# Shaping a nanobody against the RYK WIF domain

The target was the WIF domain of human tyrosine-protein kinase RYK: LYLSEDEVRRLIGLDAELYYVRNDLISHYALSFSLLVPSETNFLHFTWHAKSKVEYKLGFQVDNVLAMDMPQVNISVQGEVPRTLSVFRVELSCTGKVDSEVMILMQLNLTVNSSKNFTVLNFKRRKMC

The starting nanobody, numbered sequentially rather than by an antibody scheme, was: QLQLVESGGGLVQAGGSMRLSCAASGTILNLAMGWHRQAPGKQRELVARIRGGTTKYDDSVKGRFTISRDNTKNTVYLQMNSLKVEDTAVYYCAAAKMYWPNDDLDDYDYWGQGTQVTVSS

The two are predicted to dock like this:
């Protein structure tokens, strides 16, 4: 699970990929970032795949529903992580009613084969509305 | 840490109306709020949910029940009309920090203690 070079350039101005999970290792350092999303940027892109059966569930938290609608995704909010490298998109739509910096939390719960427990990945964004 | 307290339950005749209230100890503005119910011998089930102006109802109560919220009073309401004996249950107020599109009971972070609604024929 990572952000492509284009996405990282758009959000933070670096020519690099940002990995949250690579070779089954979680980067808690990368997850600690609260990335800024400029007012003109209404879509976020995440690149992911799994080599084995991994089930997921997506959830969202927004700290000001007056300023921003609940995020929407172009994939099912639960299912299996694709076995092939894939991109999903998160839409962030300002209501236009209130100007505010909005804190967004996307929570991704992952269940790996035969596990009773699930892994929680939290992605923080600050959307300018 | 958020506390939820239900009120307004009691005995009502079939065909009657009742309004439940759920007072929260803090802000509910950014929370998903819901009403669930549990009849004797049955599992707790979603009745109604509201978040950011969007509502969802169980099919058994659509058109009869209305969920609403007053963010300035940190209070959620359930207006129940055309009550049926089948609506007899303990009604629980619940809140979630995360918006989960599926209404699993495990997705709610805070629960009230419940208020009894009894519908007599």
């Amino acid at each position: 699970l990572y952000l492509s070079e284009d996405e990282v350039r758009r959000l933070i101005g670096l020519d690099a990929e940002l990995y949250y999970v690579r070779n089954d290792l979680i980067s808690h350092y990368a997850l600690s970032f609260s990335l800024l999303v400029p007012s003109e940027t209404n879509f976020l892109h995440f690149t992911w795949h799994a080599k084995s059966k991994v089930e997921y569930k997506l959830g969202f938290q927004v700290d000001n529903v007056l300023a921003m609608d609940m995020p929407q995704v172009n994939i099912s909010v639960q299912g299996e992580v694709p076995r092939t490298l894939s991109v999903f998109r998160v839409e962030l739509s300002c209501t236009g009613k209130v100007d505010s910096e909005v804190m967004i939390l996307m929570q991704l719960n992952l269940t790996v084969n035969s596990s009773k427990n699930f892994t929680v990945l939290n992605f923080k964004r600050r959307k300018m509305c | 840490q958020l506390q939820l307290v239900e009120s307004g339950g009691g005995l009502v005749q079939a065909g009657g109306s009742m309004r439940l209230s759920c007072a929260a100890s803090g802000t509910i503005l950014n929370l998903a709020m819901g009403w669930h119910r549990q009849a004797p011998g049955k599992q707790r089930e979603l009745v109604a949910r509201i978040r950011g102006g969007t509502t969802k109802y169980d099919d058994s109560v659509k058109g009869r029940f209305t969920i609403s919220r007053d963010n300035t009073k940190n209070t959620v309401y359930l207006q129940m009309n055309s009550l049926k004996v089948e609506d007899t249950a303990v009604y629980y107020c619940a809140a979630a920090k995360m918006y989960w599109p599926n209404d699993d009971l495990d997705d709610y972070d805070y629960w009230g203690q419940g208020t009894q609604v009894t519908v007599s024929s």

Every structure and every effect on binding described here was computed, not measured.

## CDR2 and the middle of CDR3

The first candidate combined R51Y in the binder's CDR2 with W100L, N102D and D104E in CDR3. The starting design, which served as the baseline, had no reliable pose from which to read contacts. With these mutations in place, the binder was predicted to bind worse. It too lacked a reliable pose, leaving the loss unexplained, and was dropped.

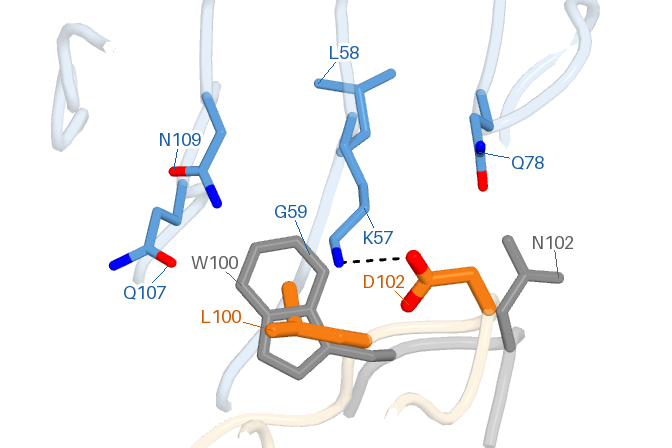
W100L and N102D with target K57, L58, G59, Q78 and Q107; old side chains are gray, new ones orange and target residues blue. Only one of the repeated predictions is pictured each time, with dashes for its possible hydrogen bonds; only those that persist from model to model count as bonds in the text.

The next candidate paired R51Y with K97L in CDR3, again replacing residues of unknown contacts. Scoring suggested better binding, and this became the baseline. A pose emerged in which binder Y51 hydrogen-bonded to the backbone of target V62 and lay against V65 and M70, while the backbone of binder L97 bonded to target Q61. An aromatic ring probably suited that nonpolar patch better than arginine, although the two mutations were not separated.

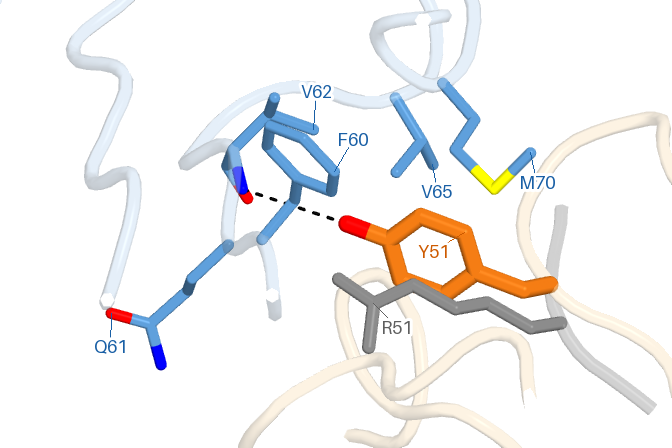
R51Y with target F60, Q61, V62, V65 and M70.

Y51W was then tried with W100T, N102D and D104R. In the baseline, Y51 covered target V65 and M70, W100 rested on target K57, L58, G59 and Q107, N102 hydrogen-bonded to target Q78, and D104 grazed target K57. With these mutations, predicted affinity fell sharply, and the baseline stood. No trustworthy pose remained to show why.

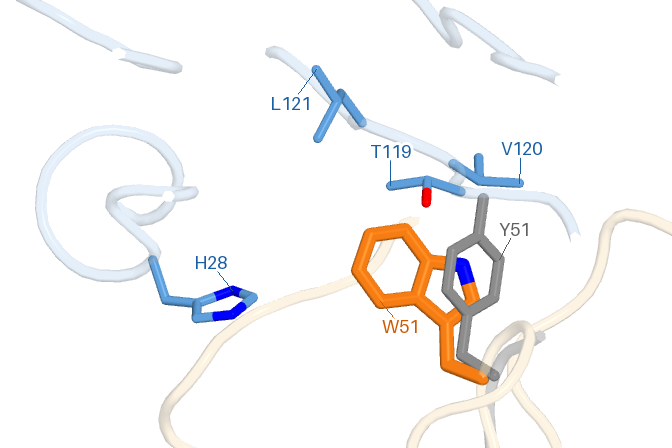
Y51W, with the old binder laid onto the new pose, and target H28, T119, V120 and L121.

Another candidate made only W100T, N102D and D104R, changing the same residues facing target K57–G59, Q78 and Q107. The trio was worth a look, because it improved predicted binding, and it entered the baseline. Binder T100 met target V77, D102 brushed it, and R104 had no lasting contact. Elsewhere, binder N30, Y51 and Y99 gained contacts with target V65, D69 and F60, respectively, so a less bulky CDR3 may have let the whole binder settle differently. Only Y51W distinguished this candidate from the previous one, which marked tryptophan at 51 as unfavorable in that background.

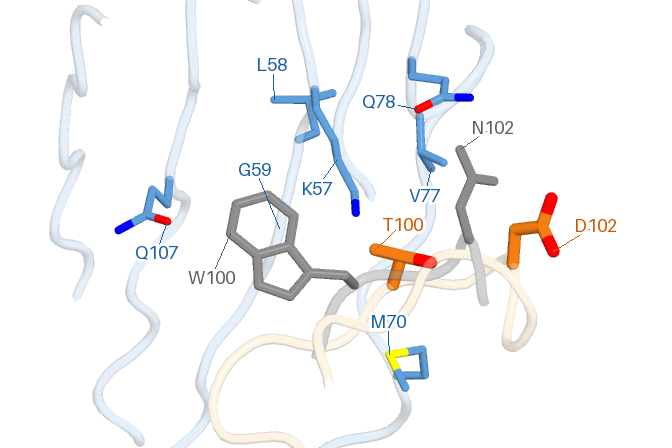
W100T and N102D with target K57, L58, G59, V77, Q78 and Q107.

## Around the target's V65–M70 loop

R49V shortened a CDR2 arginine that only skimmed target M70. With valine in place, the binder was expected to bind far worse, and R49 was kept. The pose became uncertain. So faint a contact hardly explained the loss; the arginine may have supported the binder's own structure.

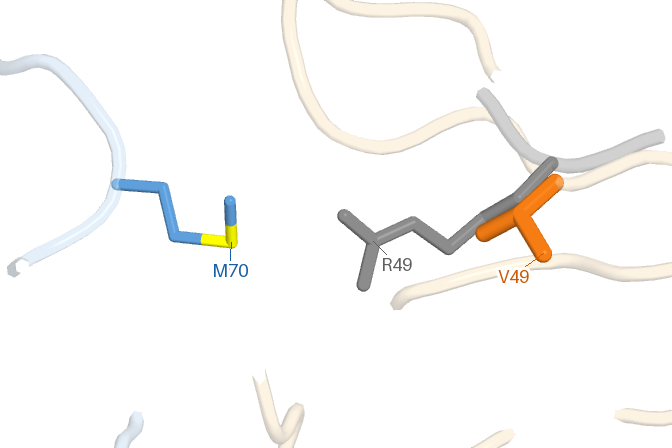
R49V with target M70.

Y51W returned alongside L31N and A32L in CDR1 and D106E in CDR3. Of the old residues, only Y51 had steady contacts, with target V65, D69 and M70. Scoring suggested slightly better binding, and all four mutations were carried forward. Binder W51 spread over target V62, V65, M68, D69, M70 and P71, as a broad indole ring can on a largely nonpolar surface. Binder N31 and L32 made no steady contact, and E106 grazed target K57 and Q78. Binder R104 gained packing on target V77 and a hydrogen bond to Q78, while binder P101 and L105 lost contacts. Since Y51W had been harmful without them, one or more of its companions probably helped accommodate the larger ring.

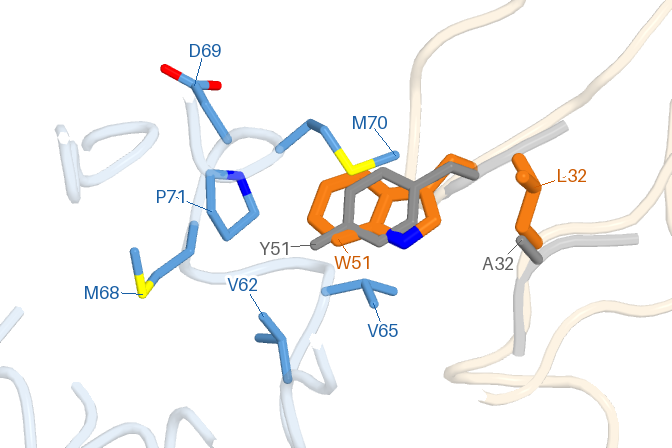
Y51W and A32L with target V62, V65, M68, D69, M70 and P71.

## Along the target's L58–V62 strand

M98F and R104G changed two CDR3 residues: M98 lay across target G59, F60, Q61 and Q107, and R104 engaged target V77 and Q78. With this pair, modelled affinity fell, and neither was kept. F98 retained the methionine's partners and added target L105, and other CDR3 residues also gained contacts. However, G104 held nothing steadily, and binder W51 lost target M68. Those losses, or the flexibility of glycine, may have outweighed the gains.

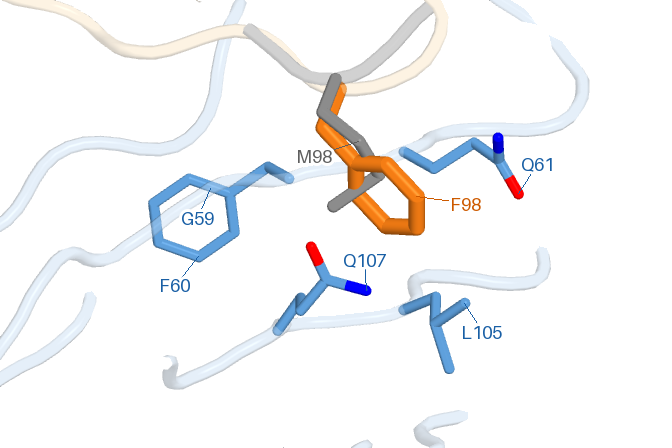
M98F with target G59, F60, Q61, L105 and Q107.

N30D, M98N and T100M came next. In CDR1, N30 packed against target D63 and V65 and hydrogen-bonded to their backbones; M98 covered the target strand, and T100 touched target V77. The combination was instructive, because it greatly impaired predicted binding, and it was discarded. No dependable pose remained. Possibly the aspartate, unable to donate side-chain hydrogen bonds, sat poorly beside acidic target D63, but either CDR3 mutation could also have been responsible.

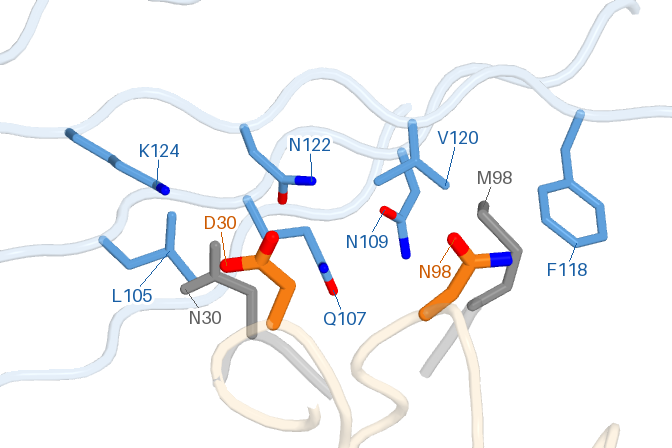
N30D and M98N, with the old binder laid onto the new pose, and target L105, Q107, N109, F118 and V120.

L97K restored the original lysine where the binder's backbone bonded to target Q61. With lysine in place, the binder was predicted to bind better, and this became the baseline. The same bond persisted, so the contacts did not explain the gain; a charged side chain may simply have suited the surroundings better. In hindsight, this hinted that R51Y had driven the early improvement, though the background had since changed.

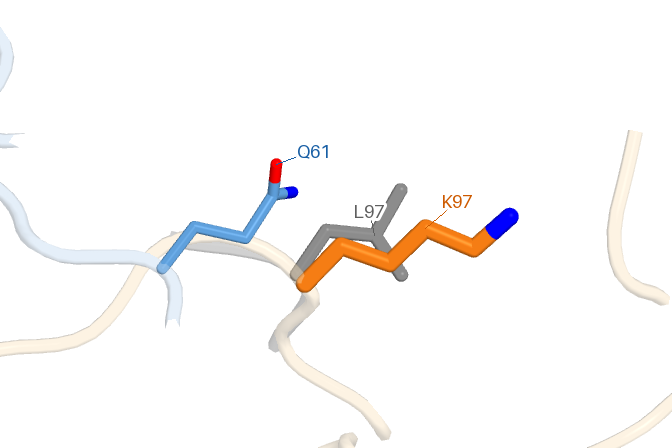
L97K with target Q61.

## Binder positions 51 and 52

G52V added a branched side chain to a CDR2 glycine that lightly touched target V65. Scoring suggested much poorer binding, and glycine stayed. The binder could no longer be placed with confidence. The site may have lacked room, or needed a backbone shape that glycine adopts most easily.

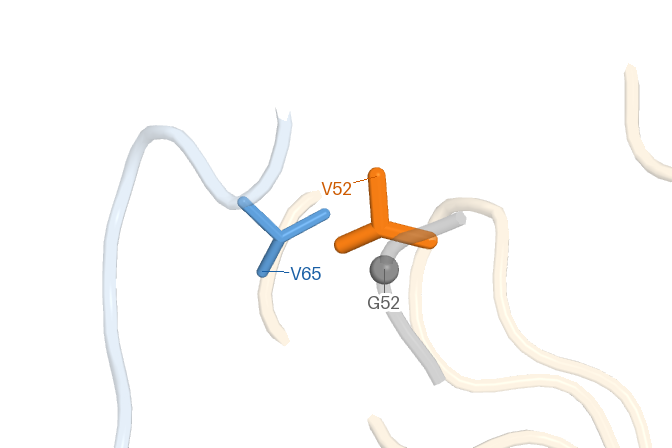
G52V, with the old binder laid onto the new pose, and target V65.

W51Y, T100W and R104D brought back earlier residues. In the baseline, W51 covered target V62, V65 and M68–M70, T100 touched target V77, and R104 reached both V77 and Q78. With these reversions, computed affinity dropped steeply, and they were set aside. The pose shifted: Y51 covered only target V65 and M70, W100 returned to target K57–G59 and Q107, and D104 barely reached K57. Binder D102 gained a salt bridge to target K57, among other new contacts, but binder N30 lost its packing on target V65, as did Y99 on target F60 and Q61. The shift apparently traded central packing for less useful contacts.

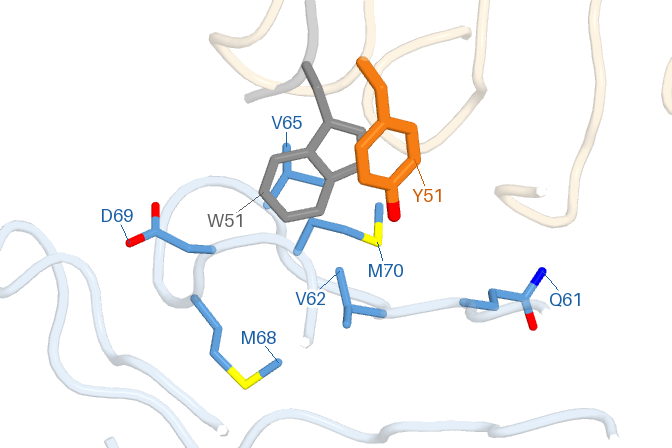
W51Y with target Q61, V62, V65, M68, D69 and M70.

G52F placed an aromatic ring at the glycine beside target V65. It deserved attention, because it severely weakened predicted binding, and the baseline was unchanged. Again there was no reliable pose. Two differently shaped side chains had now fared alike, consistent with a need for glycine's small size or backbone freedom.

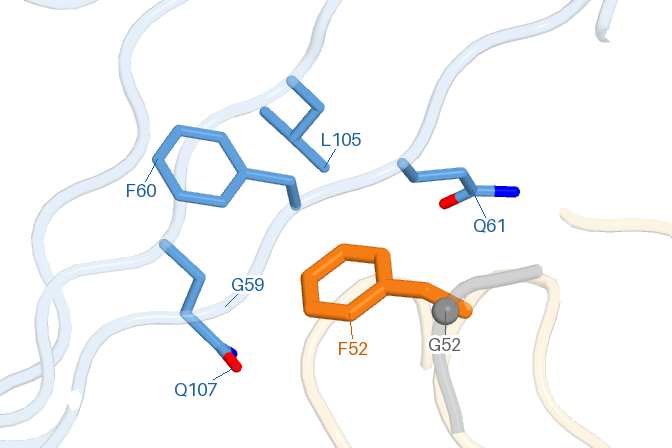
G52F, with the old binder laid onto the new pose, and target G59, F60, Q61, L105 and Q107.

L32N, W51R, T100R and D102N spanned all three CDRs. L32 had no steady partner, W51 covered the target's V65–M70 loop, and T100 and D102 both leaned on target V77. With these in place, the binder was expected to bind far worse, and the candidate was dropped. Like the starting design, which also carried R51, it had no credible pose. Losing the aromatic ring was a plausible cause, but was not isolated.

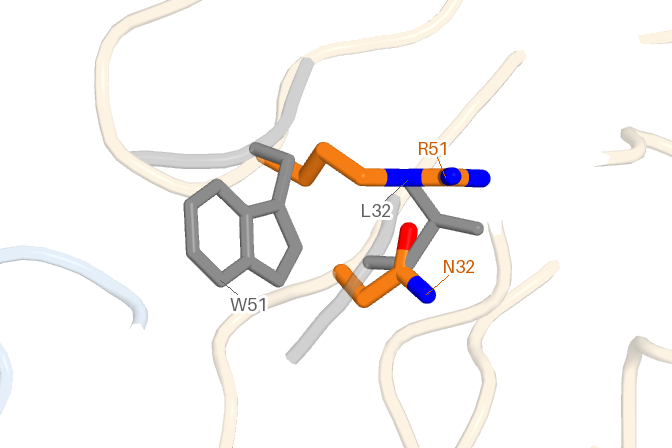
W51R and L32N, with the old binder laid onto the new pose.

## The flanks at target V77 and D63

T100M and E106L made CDR3 more hydrophobic where T100 met target V77 and E106 skimmed target Q78. Scoring suggested far poorer binding, and neither was adopted. M100 reached target K57 and L58 as well as V77, while L106 found no stable partner. Binder Y99 gained contacts with target P71, but binder K97 lost its hydrogen bond to target Q61, Y99 its packing there, and W51 its contact with target M68. As with tryptophan, a long residue at 100 may have reached toward target K57 at the expense of the center.

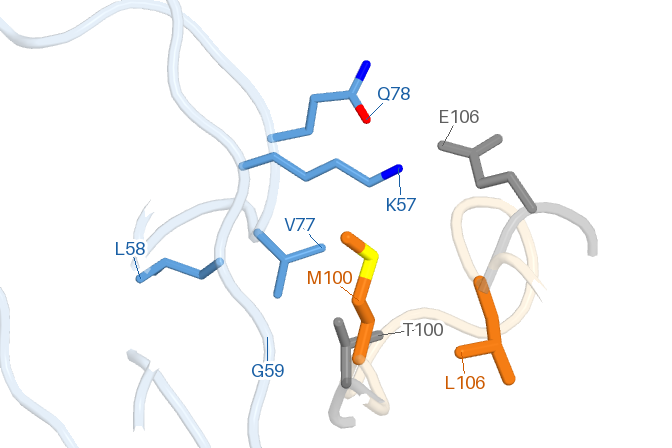
T100M and E106L with target K57, L58, G59, V77 and Q78.

L29W and N30Y in CDR1 were combined with T100N and R104Q. L29 grazed target V65, N30 bonded to the backbone of target D63 and V65, and T100 and R104 met target V77, with R104 also bonding to Q78. With this set, predicted affinity fell a long way, and the baseline held. No pose was secure enough to interpret, although two large rings might have crowded the loop where N30 had fitted.

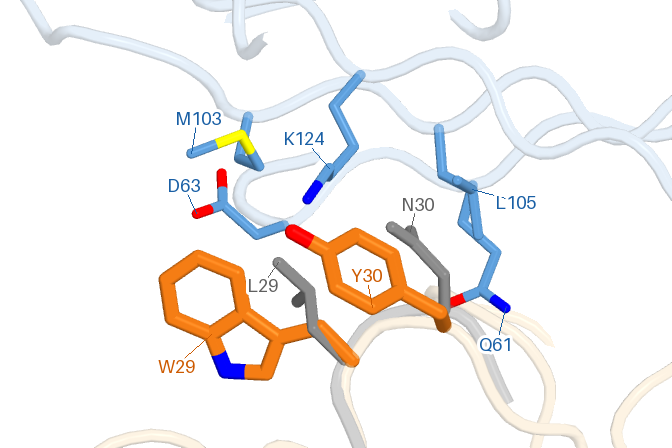
N30Y and L29W, with the old binder laid onto the new pose, and target Q61, D63, M103, L105 and K124.

## The whole interface

The best design was the baseline established by L97K, differing from the start by L31N, A32L, R51W, W100T, N102D, D104R and D106E. It was predicted to bind far better than the start, with moderate confidence in its modelled interface.

Its sequence was: QLQLVESGGGLVQAGGSMRLSCAASGTILNNLMGWHRQAPGKQRELVARIWGGTTKYDDSVKGRFTISRDNTKNTVYLQMNSLKVEDTAVYYCAAAKMYTPDDRLEDYDYWGQGTQVTVSS

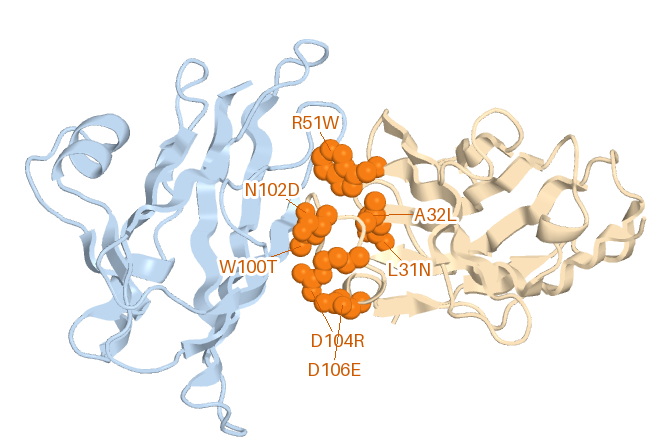
The final complex, with the target pale blue, the binder pale orange and side chains that differ from the start as orange spheres.

The predictions favored an aromatic residue at binder position 51, covering the target patch around V65 and M70. Tryptophan reached furthest, but was accepted only alongside L31N, A32L and D106E. Nearby, the small amide of binder N30 hydrogen-bonded to the target loop's backbone.

Along the target strand, the favored design used backbone hydrogen bonds from binder K97 to target Q61 and from binder Y99 to target F60, with M98 and Y99 supplying nonpolar packing and Y99 also bonding to the backbone of target V62. Lysine was preferred to leucine at 97. A compact T100 gathered with P101, D102 and R104 around target V77, and the long, polar R104 also bonded to target Q78.

The predictions most clearly disfavored valine or phenylalanine at binder position 52 and valine at 49, although both sites scarcely touched the target. Bulky residues at 100 and replacements of N30, M98 or R104 also accompanied poorer predicted binding, but only in combination with other mutations, so those cautions were less certain.